User: The target is a translation initiation factor from the FCB group, possibly a single domain of it.

Target sequence: MSKRQSTGEGWSLTTEDFEEPDDEVVSRPPEDQHIRIRKEKRKKGKVVTIVGDVILAKPDMKDLARALRDALGVGGTAREEFIELQGDCQDRARAWLEKNGWRLR

Starting nanobody, numbered sequentially along the chain: QVQLQESGGGLVQAGGSLRLSCVASGRTFSTDYMVWFRQAPGKERKFVAAIRYGRTNYAESVKGRFTISRDNAKNTVHLQMNSLKPEDTAVYYCHSFGIYIGKSYWGKGTQVTVSS

Predicted structure:
Amino acid sequence: MSKRQSTGEGWSLTTEDFEEPDDEVVSRPPEDQHIRIRKEKRKKGKVVTIVGDVILAKPDMKDLARALRDALGVGGTAREEFIELQGDCQDRARAWLEKNGWRLR
Amino acid sequence: QVQLQESGGGLVQAGGSLRLSCVASGRTFSTDYMVWFRQAPGKERKFVAAIRYGRTNYAESVKGRFTISRDNAKNTVHLQMNSLKPEDTAVYYCHSFGIYIGKSYWGKGTQVTVSS
Repeated sequence: MSKRQSTGEGWSLTTEDFEEPDDEVVSRPPEDQHIRIRKEKRKKGKVVTIVGDVILAKPDMKDLARALRDALGVGGTAREEFIELQGDCQDRARAWLEKNGWRLR
Repeated sequence: QVQLQESGGGLVQAGGSLRLSCVASGRTFSTDYMVWFRQAPGKERKFVAAIRYGRTNYAESVKGRFTISRDNAKNTVHLQMNSLKPEDTAVYYCHSFGIYIGKSYWGKGTQVTVSS
């Protein structure tokens, strides 16, 4: 493959010279996110809410998950690229994230 | 009123060192990311280094030469710049953003000039 002629990815204000980190996700600011919220059905009629497309390092993902759990009064788990919340709380999660400065799709 | 104020810039010979400071006021930033960016004349603003708690990240061009650190008691972040090169010449900006409250802030910048 020939060398790329364009600049690198722009995930923050000044990322053109930012090289891809080895095996580590670098957290993006809330205003540079494009979070997508969706519902997922699980076994036995259970549902979860997925806060997805989150670009945060693992410890930062855990912190956001805690903030969401505390604010919404629901259980949940931080995964590598998304947060899973118990039940259908899409509207509440969206409202909280927007109120707290997170950009959504 | 939240403010970020950089200091410590100046003129230095190539191979020299500078230590930048960014003092945050108006609220506690202990849970936030603190980030250094730089902008050379006619160029886009570029990432230099970031810190949250004890975790650090660096642009490849500065690894091994620059060290970011923070003093939560003084609400201050530092950038120790060693082995400076003329290509490090830029205005250096302090930037912060939170995970819990997603507001971000920028300082006014401090000029660093490295002469050959």

All structures and binding changes here are computed predictions, not measurements.

The first trial is Y53W/Y100L. What happens?

Advisor: The pair is predicted to impair binding, so the starting nanobody remains the working design. In CDR3, Tyr100 rests against the target's Asp63 and hydrogen-bonds to it, while leucine keeps only the packing. In CDR2, both Tyr53 and tryptophan just graze Asp63. The lost bond is the visible difference, but that does not establish it as the cause.

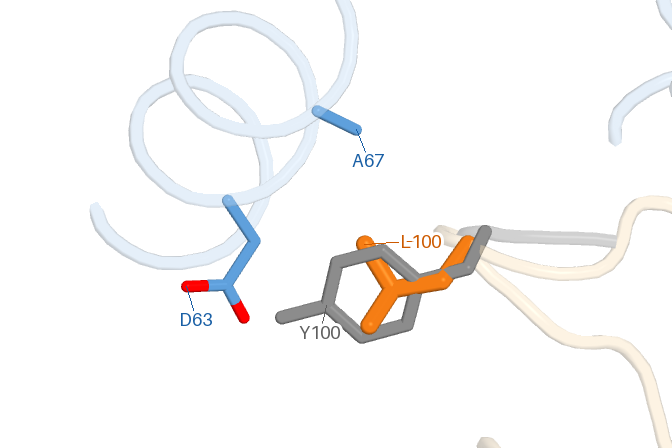
Y100L near the target's Asp63 and Ala67, with the old side chain gray, the new one orange and target residues blue. These views use one predicted model apiece and draw its polar contacts as dashes; the text follows the consensus of the predictions, so the two can differ.

User: What about R52W/R55K in CDR2?

Advisor: It ranks far lower, with no reliable binding pose. The binder's Arg52 forms salt bridges with Asp60 and Asp63 on a target helix, while Arg55 pairs with Asp60 and leans on Pro59. Tryptophan has no charge, and lysine lacks arginine's broad hydrogen-bonding group, so either could weaken the fit to this acidic patch.

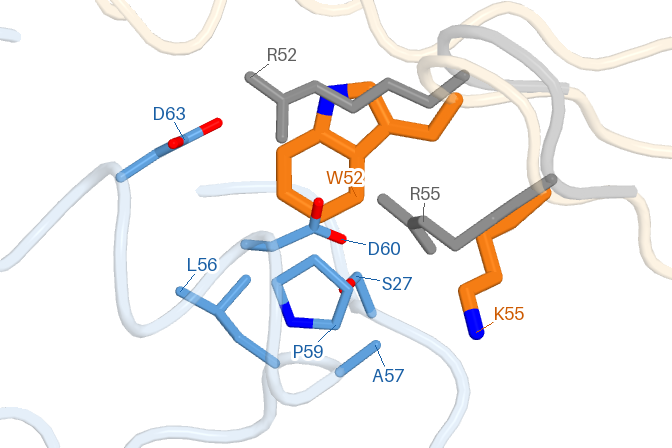
R52W/R55K overlaid on the earlier pose, near the target's Pro59, Asp60 and Asp63.

User: How does Y33F/Y53L fare?

Advisor: It is expected to reduce affinity. Tyr33 in CDR1 hydrogen-bonds to the target's Ser27 and Asp60, whereas phenylalanine, lacking the hydroxyl, only lies against them. Leu53 brushes Asp63 as tyrosine does. The pose also shifts, breaking the backbone hydrogen bond from the binder's Gly102 to the target's Asn100, so the cost may arise away from the replacements.

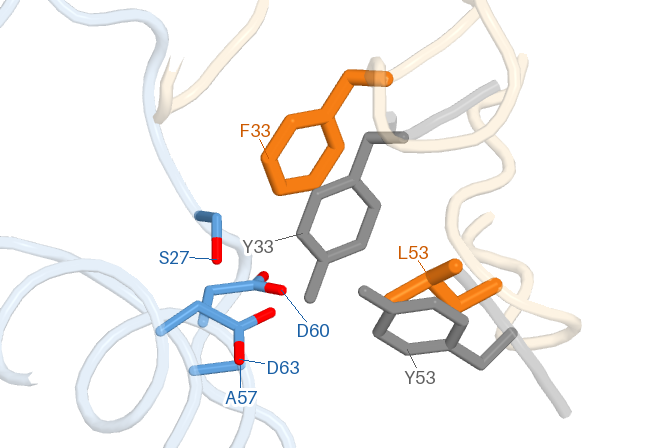
Y33F/Y53L beside the target's Ser27, Asp60 and Asp63.

User: And F97G/G102L, both in CDR3?

Advisor: The calculation strongly disfavors it and finds no dependable pose. The binder's Phe97 covers the target's Arg28, Pro29 and Pro30, and aromatic rings pair well with prolines. Glycine removes that surface. Leucine at 102 also adds bulk where the backbone meets the target's Asn100, so either replacement could be responsible.

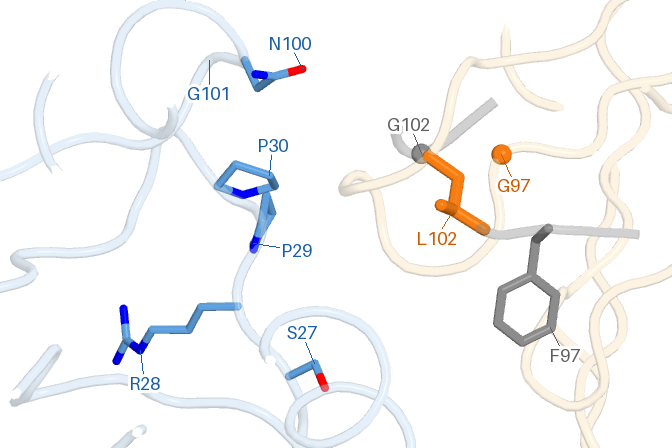
F97G/G102L with the target's Arg28, Pro29, Pro30 and Asn100.

User: What does G98S/I99T do?

Advisor: It is predicted to impair binding severely, leaving the pose uncertain. The binder's Gly98 only skims the target's Pro30 and Trp102, but Ile99 nestles among Asp60, Asp63, Leu64 and Trp102. Smaller, polar threonine probably suits the leucine and tryptophan less well, though serine may contribute too.

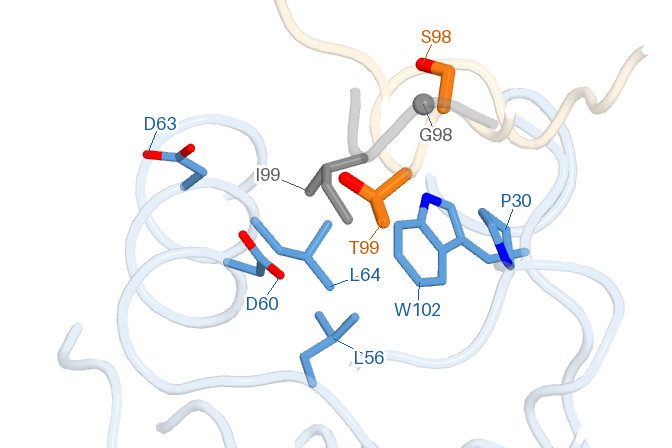
G98S/I99T superimposed on the earlier pose, near the target's Pro30, Leu64 and Trp102.

User: Next is Y53H/R55V.

Advisor: This ranks much lower, and no convincing complex emerges. The binder's Tyr53 has little contact to lose, whereas valine cannot reproduce Arg55's salt bridge with the target's Asp60. That makes valine the likelier culprit, although histidine is not tested alone.

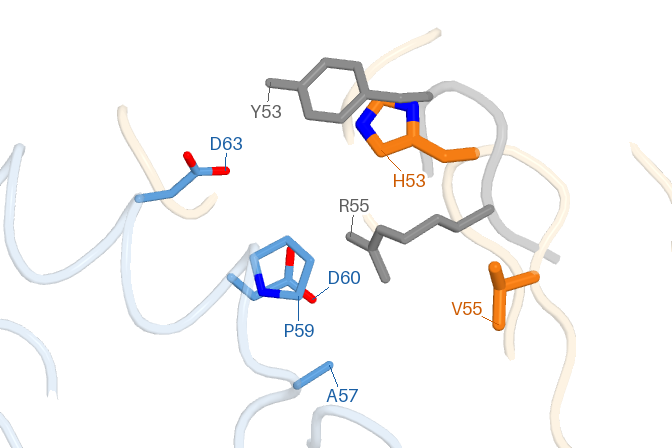
Y53H/R55V near the target's Pro59, Asp60 and Asp63.

User: How about N57D/G98N?

Advisor: It is expected to reduce affinity sharply, with no trustworthy pose. Asn57 in CDR2 hydrogen-bonds to the target's Glu24 and sits against Val26. Aspartate would put a negative charge beside that acidic loop, which may repel it. Asparagine at 98 also adds a side chain to CDR3 near the target's Pro30.

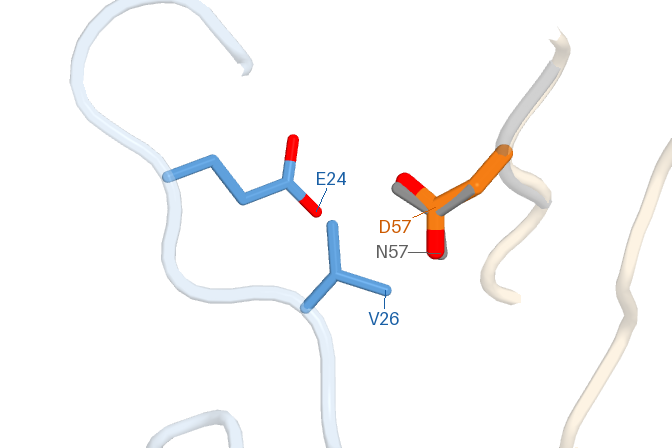
N57D placed on the earlier pose, beside the target's Glu24 and Val26.

User: And G98N/Y100F?

Advisor: Predicted binding is essentially unchanged, so the working design is still the original. The binder's Phe100 gives up the hydrogen bond to the target's Asp63 but packs against both Asp63 and Ala67, while Asn98 grazes Pro30. In the shifted pose, the binder's Phe97 gains the target's Ser27 and Ile99 loses Leu64. Since Asn98 is tolerated here, aspartate becomes the stronger suspect in the previous trial.

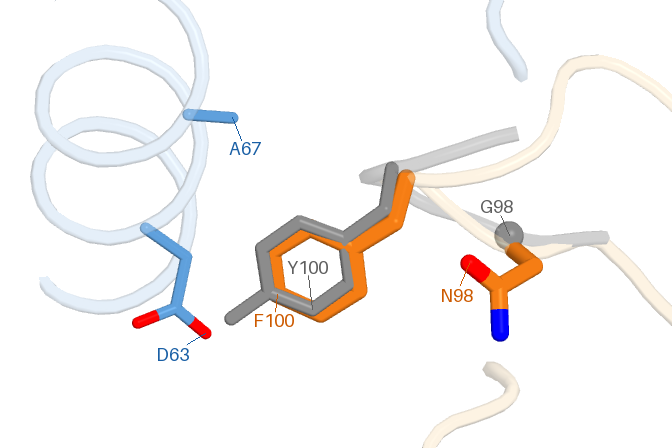
G98N/Y100F with the target's Asp63 and Ala67.

User: What comes of Y33I/Y100F?

Advisor: It is predicted to improve binding and becomes the working design. The binder's Ile33 forgoes tyrosine's hydrogen bonds and hardly touches the target's Asp60, while Phe100 lies against Asp63 and Arg66. As the pose adjusts, the binder's Phe97 picks up Ser27 and Ile99 reaches Leu56, though Arg55 leaves Pro59. Neither tyrosine's hydrogen bonds appear essential, then. A smaller residue at 33 may let CDR3 settle better, but the gain belongs to the pair.

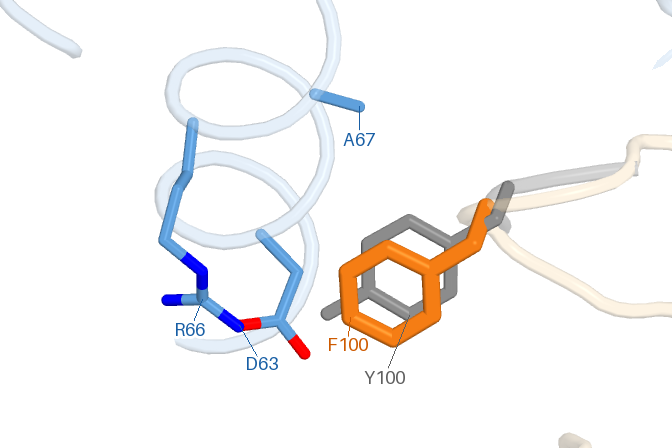
Y100F next to the target's Asp63, Arg66 and Ala67.

User: On that background, what does F97P/F100Y do?

Advisor: It is heavily disfavored by the calculation, and the pose is unresolved. The binder's Phe97 now spans the target's Ser27 through Pro30. Proline would cover less and constrain the CDR3 backbone. Tyrosine at 100 restores a residue the starting design accommodates, so proline is the more plausible cause.

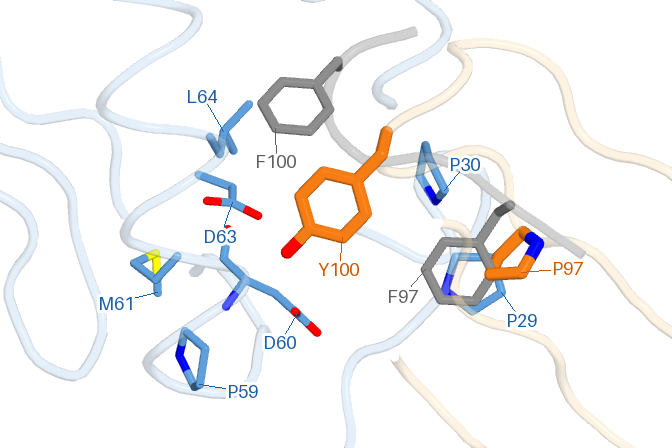
F97P/F100Y mapped onto the earlier pose, near the target's Pro29, Pro30 and Asp63.

User: What about R55F/I101S?

Advisor: A large drop in affinity is expected, with no credible pose. Phenylalanine cannot replace the salt bridge from the binder's Arg55 to the target's Asp60. Ile101 in CDR3 makes only glancing contact with the target's Asn100, although serine could alter how the loop sits.

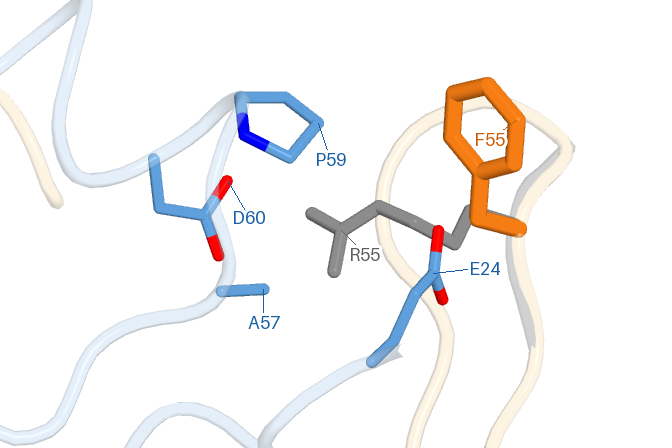
R55F overlaid on the earlier pose, beside the target's Pro59 and Asp60.

User: And R52N/H95L?

Advisor: It ranks far below the working design and yields no reliable complex. Short, neutral asparagine cannot form the salt bridges that the binder's Arg52 makes with the target's Asp60 and Asp63. His95, at the base of CDR3, lightly touches the target's Pro29 and Glu31. Losing the charge is a reasonable explanation, but leucine may share the blame.

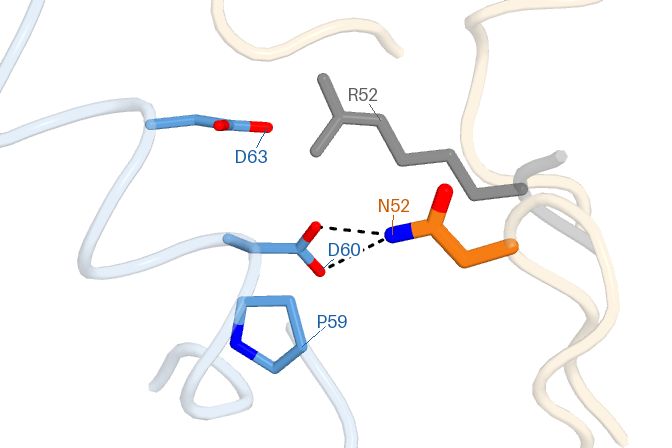
R52N near the target's Pro59, Asp60 and Asp63.

User: How does F100I/G102A turn out?

Advisor: It is expected to enhance affinity and is carried forward as the working design. The binder's Ile100 still contacts the target's Asp63 but exchanges Arg66 for Ala67 and Trp96, nonpolar partners that suit an aliphatic side chain. The binder's Ala102 keeps the backbone bond to the target's Asn100 and now fits against Pro30, Gly101 and Trp102, apparently filling space that glycine leaves empty. The pose shifts, and the binder's Ile99 trades packing on the target's Trp102 for a backbone hydrogen bond to it. Both replacements may help.

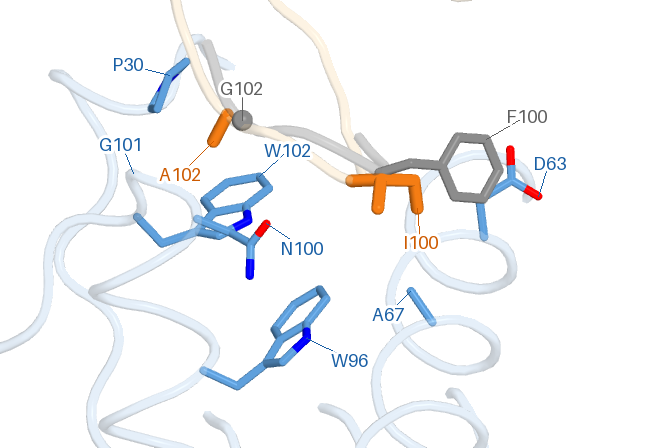
F100I/G102A among the target's Pro30, Asp63, Ala67, Trp96, Asn100 and Trp102.

User: Next is R55P/F97M.

Advisor: Binding is predicted to be much poorer, with no well-defined pose. Proline at binder position 55 removes the salt bridge to the target's Asp60 and may distort CDR2. Methionine at 97 stays hydrophobic but offers no flat ring for the target's Ser27 to Pro30 stretch. Their effects cannot be separated.

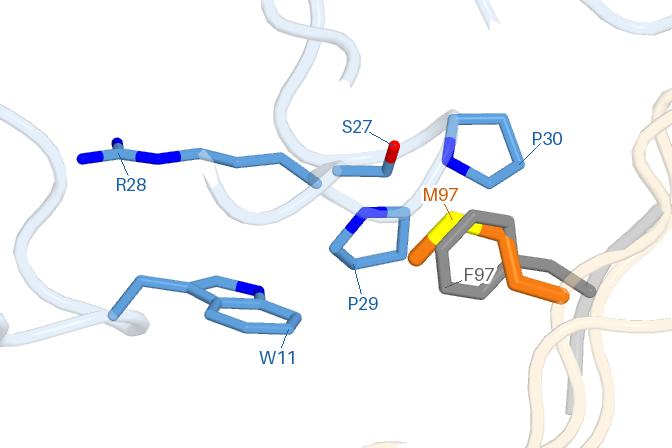
F97M laid over the earlier pose, with the target's Trp11 and Ser27 through Pro30.

User: What happens with N57K/I101T?

Advisor: The calculation disfavors it by a wide margin. The binder's Lys57 keeps asparagine's contact with the target's Val26 and adds a salt bridge and a hydrogen bond to Asp23, the latter through that residue's backbone. Thr101 loses isoleucine's faint touch on the target's Asn100. The pose moves, however. The binder's Ile99 goes from backbone bonding to packing on the target's Trp102, Ile100 leaves Trp96, and Ala102 loses its bond to Asn100. The loosened CDR3 probably outweighs the new charge pair, though either replacement could trigger the shift.

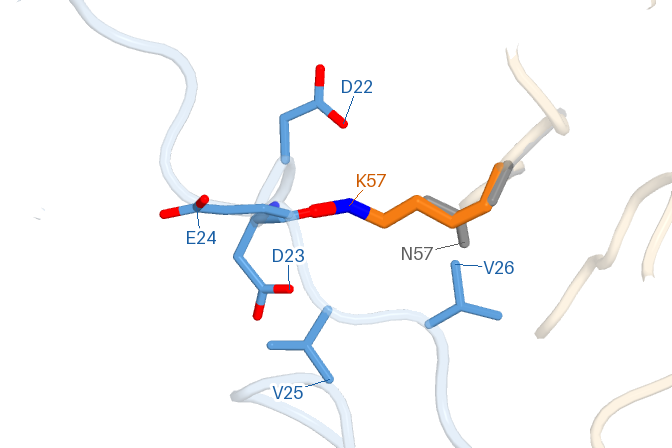
N57K beside the target's Asp22 through Val26.

User: And V35F/F97G?

Advisor: It ranks much lower, without a dependable pose. Val35 in CDR1 has no persistent target contact, and phenylalanine there could crowd neighboring binder residues. Glycine at 97 again strips away the ring covering the target's Pro29 and Pro30, and nothing suggests that the new ring compensates.

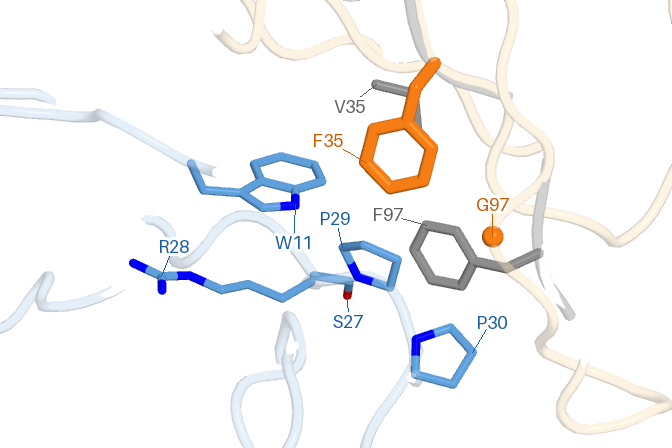
V35F/F97G superimposed on the earlier pose, near the target's Trp11, Pro29 and Pro30.

User: Which design is best overall, and what does this target want from a binder?

Advisor: The best carries Y33I/Y100I/G102A. It ranks far above the start, although its predicted interface is only moderately confident.

Final sequence: QVQLQESGGGLVQAGGSLRLSCVASGRTFSTDIMVWFRQAPGKERKFVAAIRYGRTNYAESVKGRFTISRDNAKNTVHLQMNSLKPEDTAVYYCHSFGIIIAKSYWGKGTQVTVSS

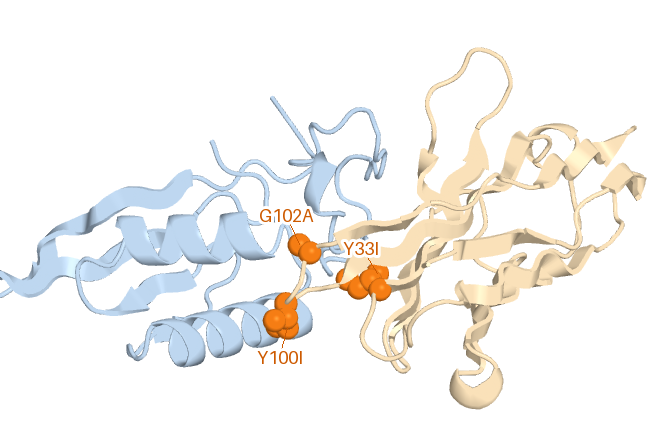
The whole final complex, with the target pale blue, the binder pale orange and side chains that differ from the start as orange spheres.

The predictions favor arginines at binder positions 52 and 55 facing the target's acidic helix, and phenylalanine at 97 over the target's Pro29 and Pro30. Every trial replacing one of these ranks far lower, though always with a second replacement present.

In the rest of CDR3, they favor compact nonpolar side chains: Ile99 against the target's Leu64, Ile100 against Ala67 and Trp96, and Ala102 against Pro30 and Trp102, with backbone bonds to the target's Asn100 and Trp102 intact. Position 33 can do without tyrosine.

Around this core, the binder's Phe47 meets the target's Trp11 and Val26, Lys63 pairs with Asp22, and Ser104 and Trp106 hydrogen-bond to Glu31, although no trial tests these residues.

The predictions argue against losing the arginines or the ring at 97 and, more tentatively, against a polar residue at 99, a bulky one at 102 or either charge at 57. They also disfavor gaining a salt bridge at the edge when CDR3 loses its hold in exchange.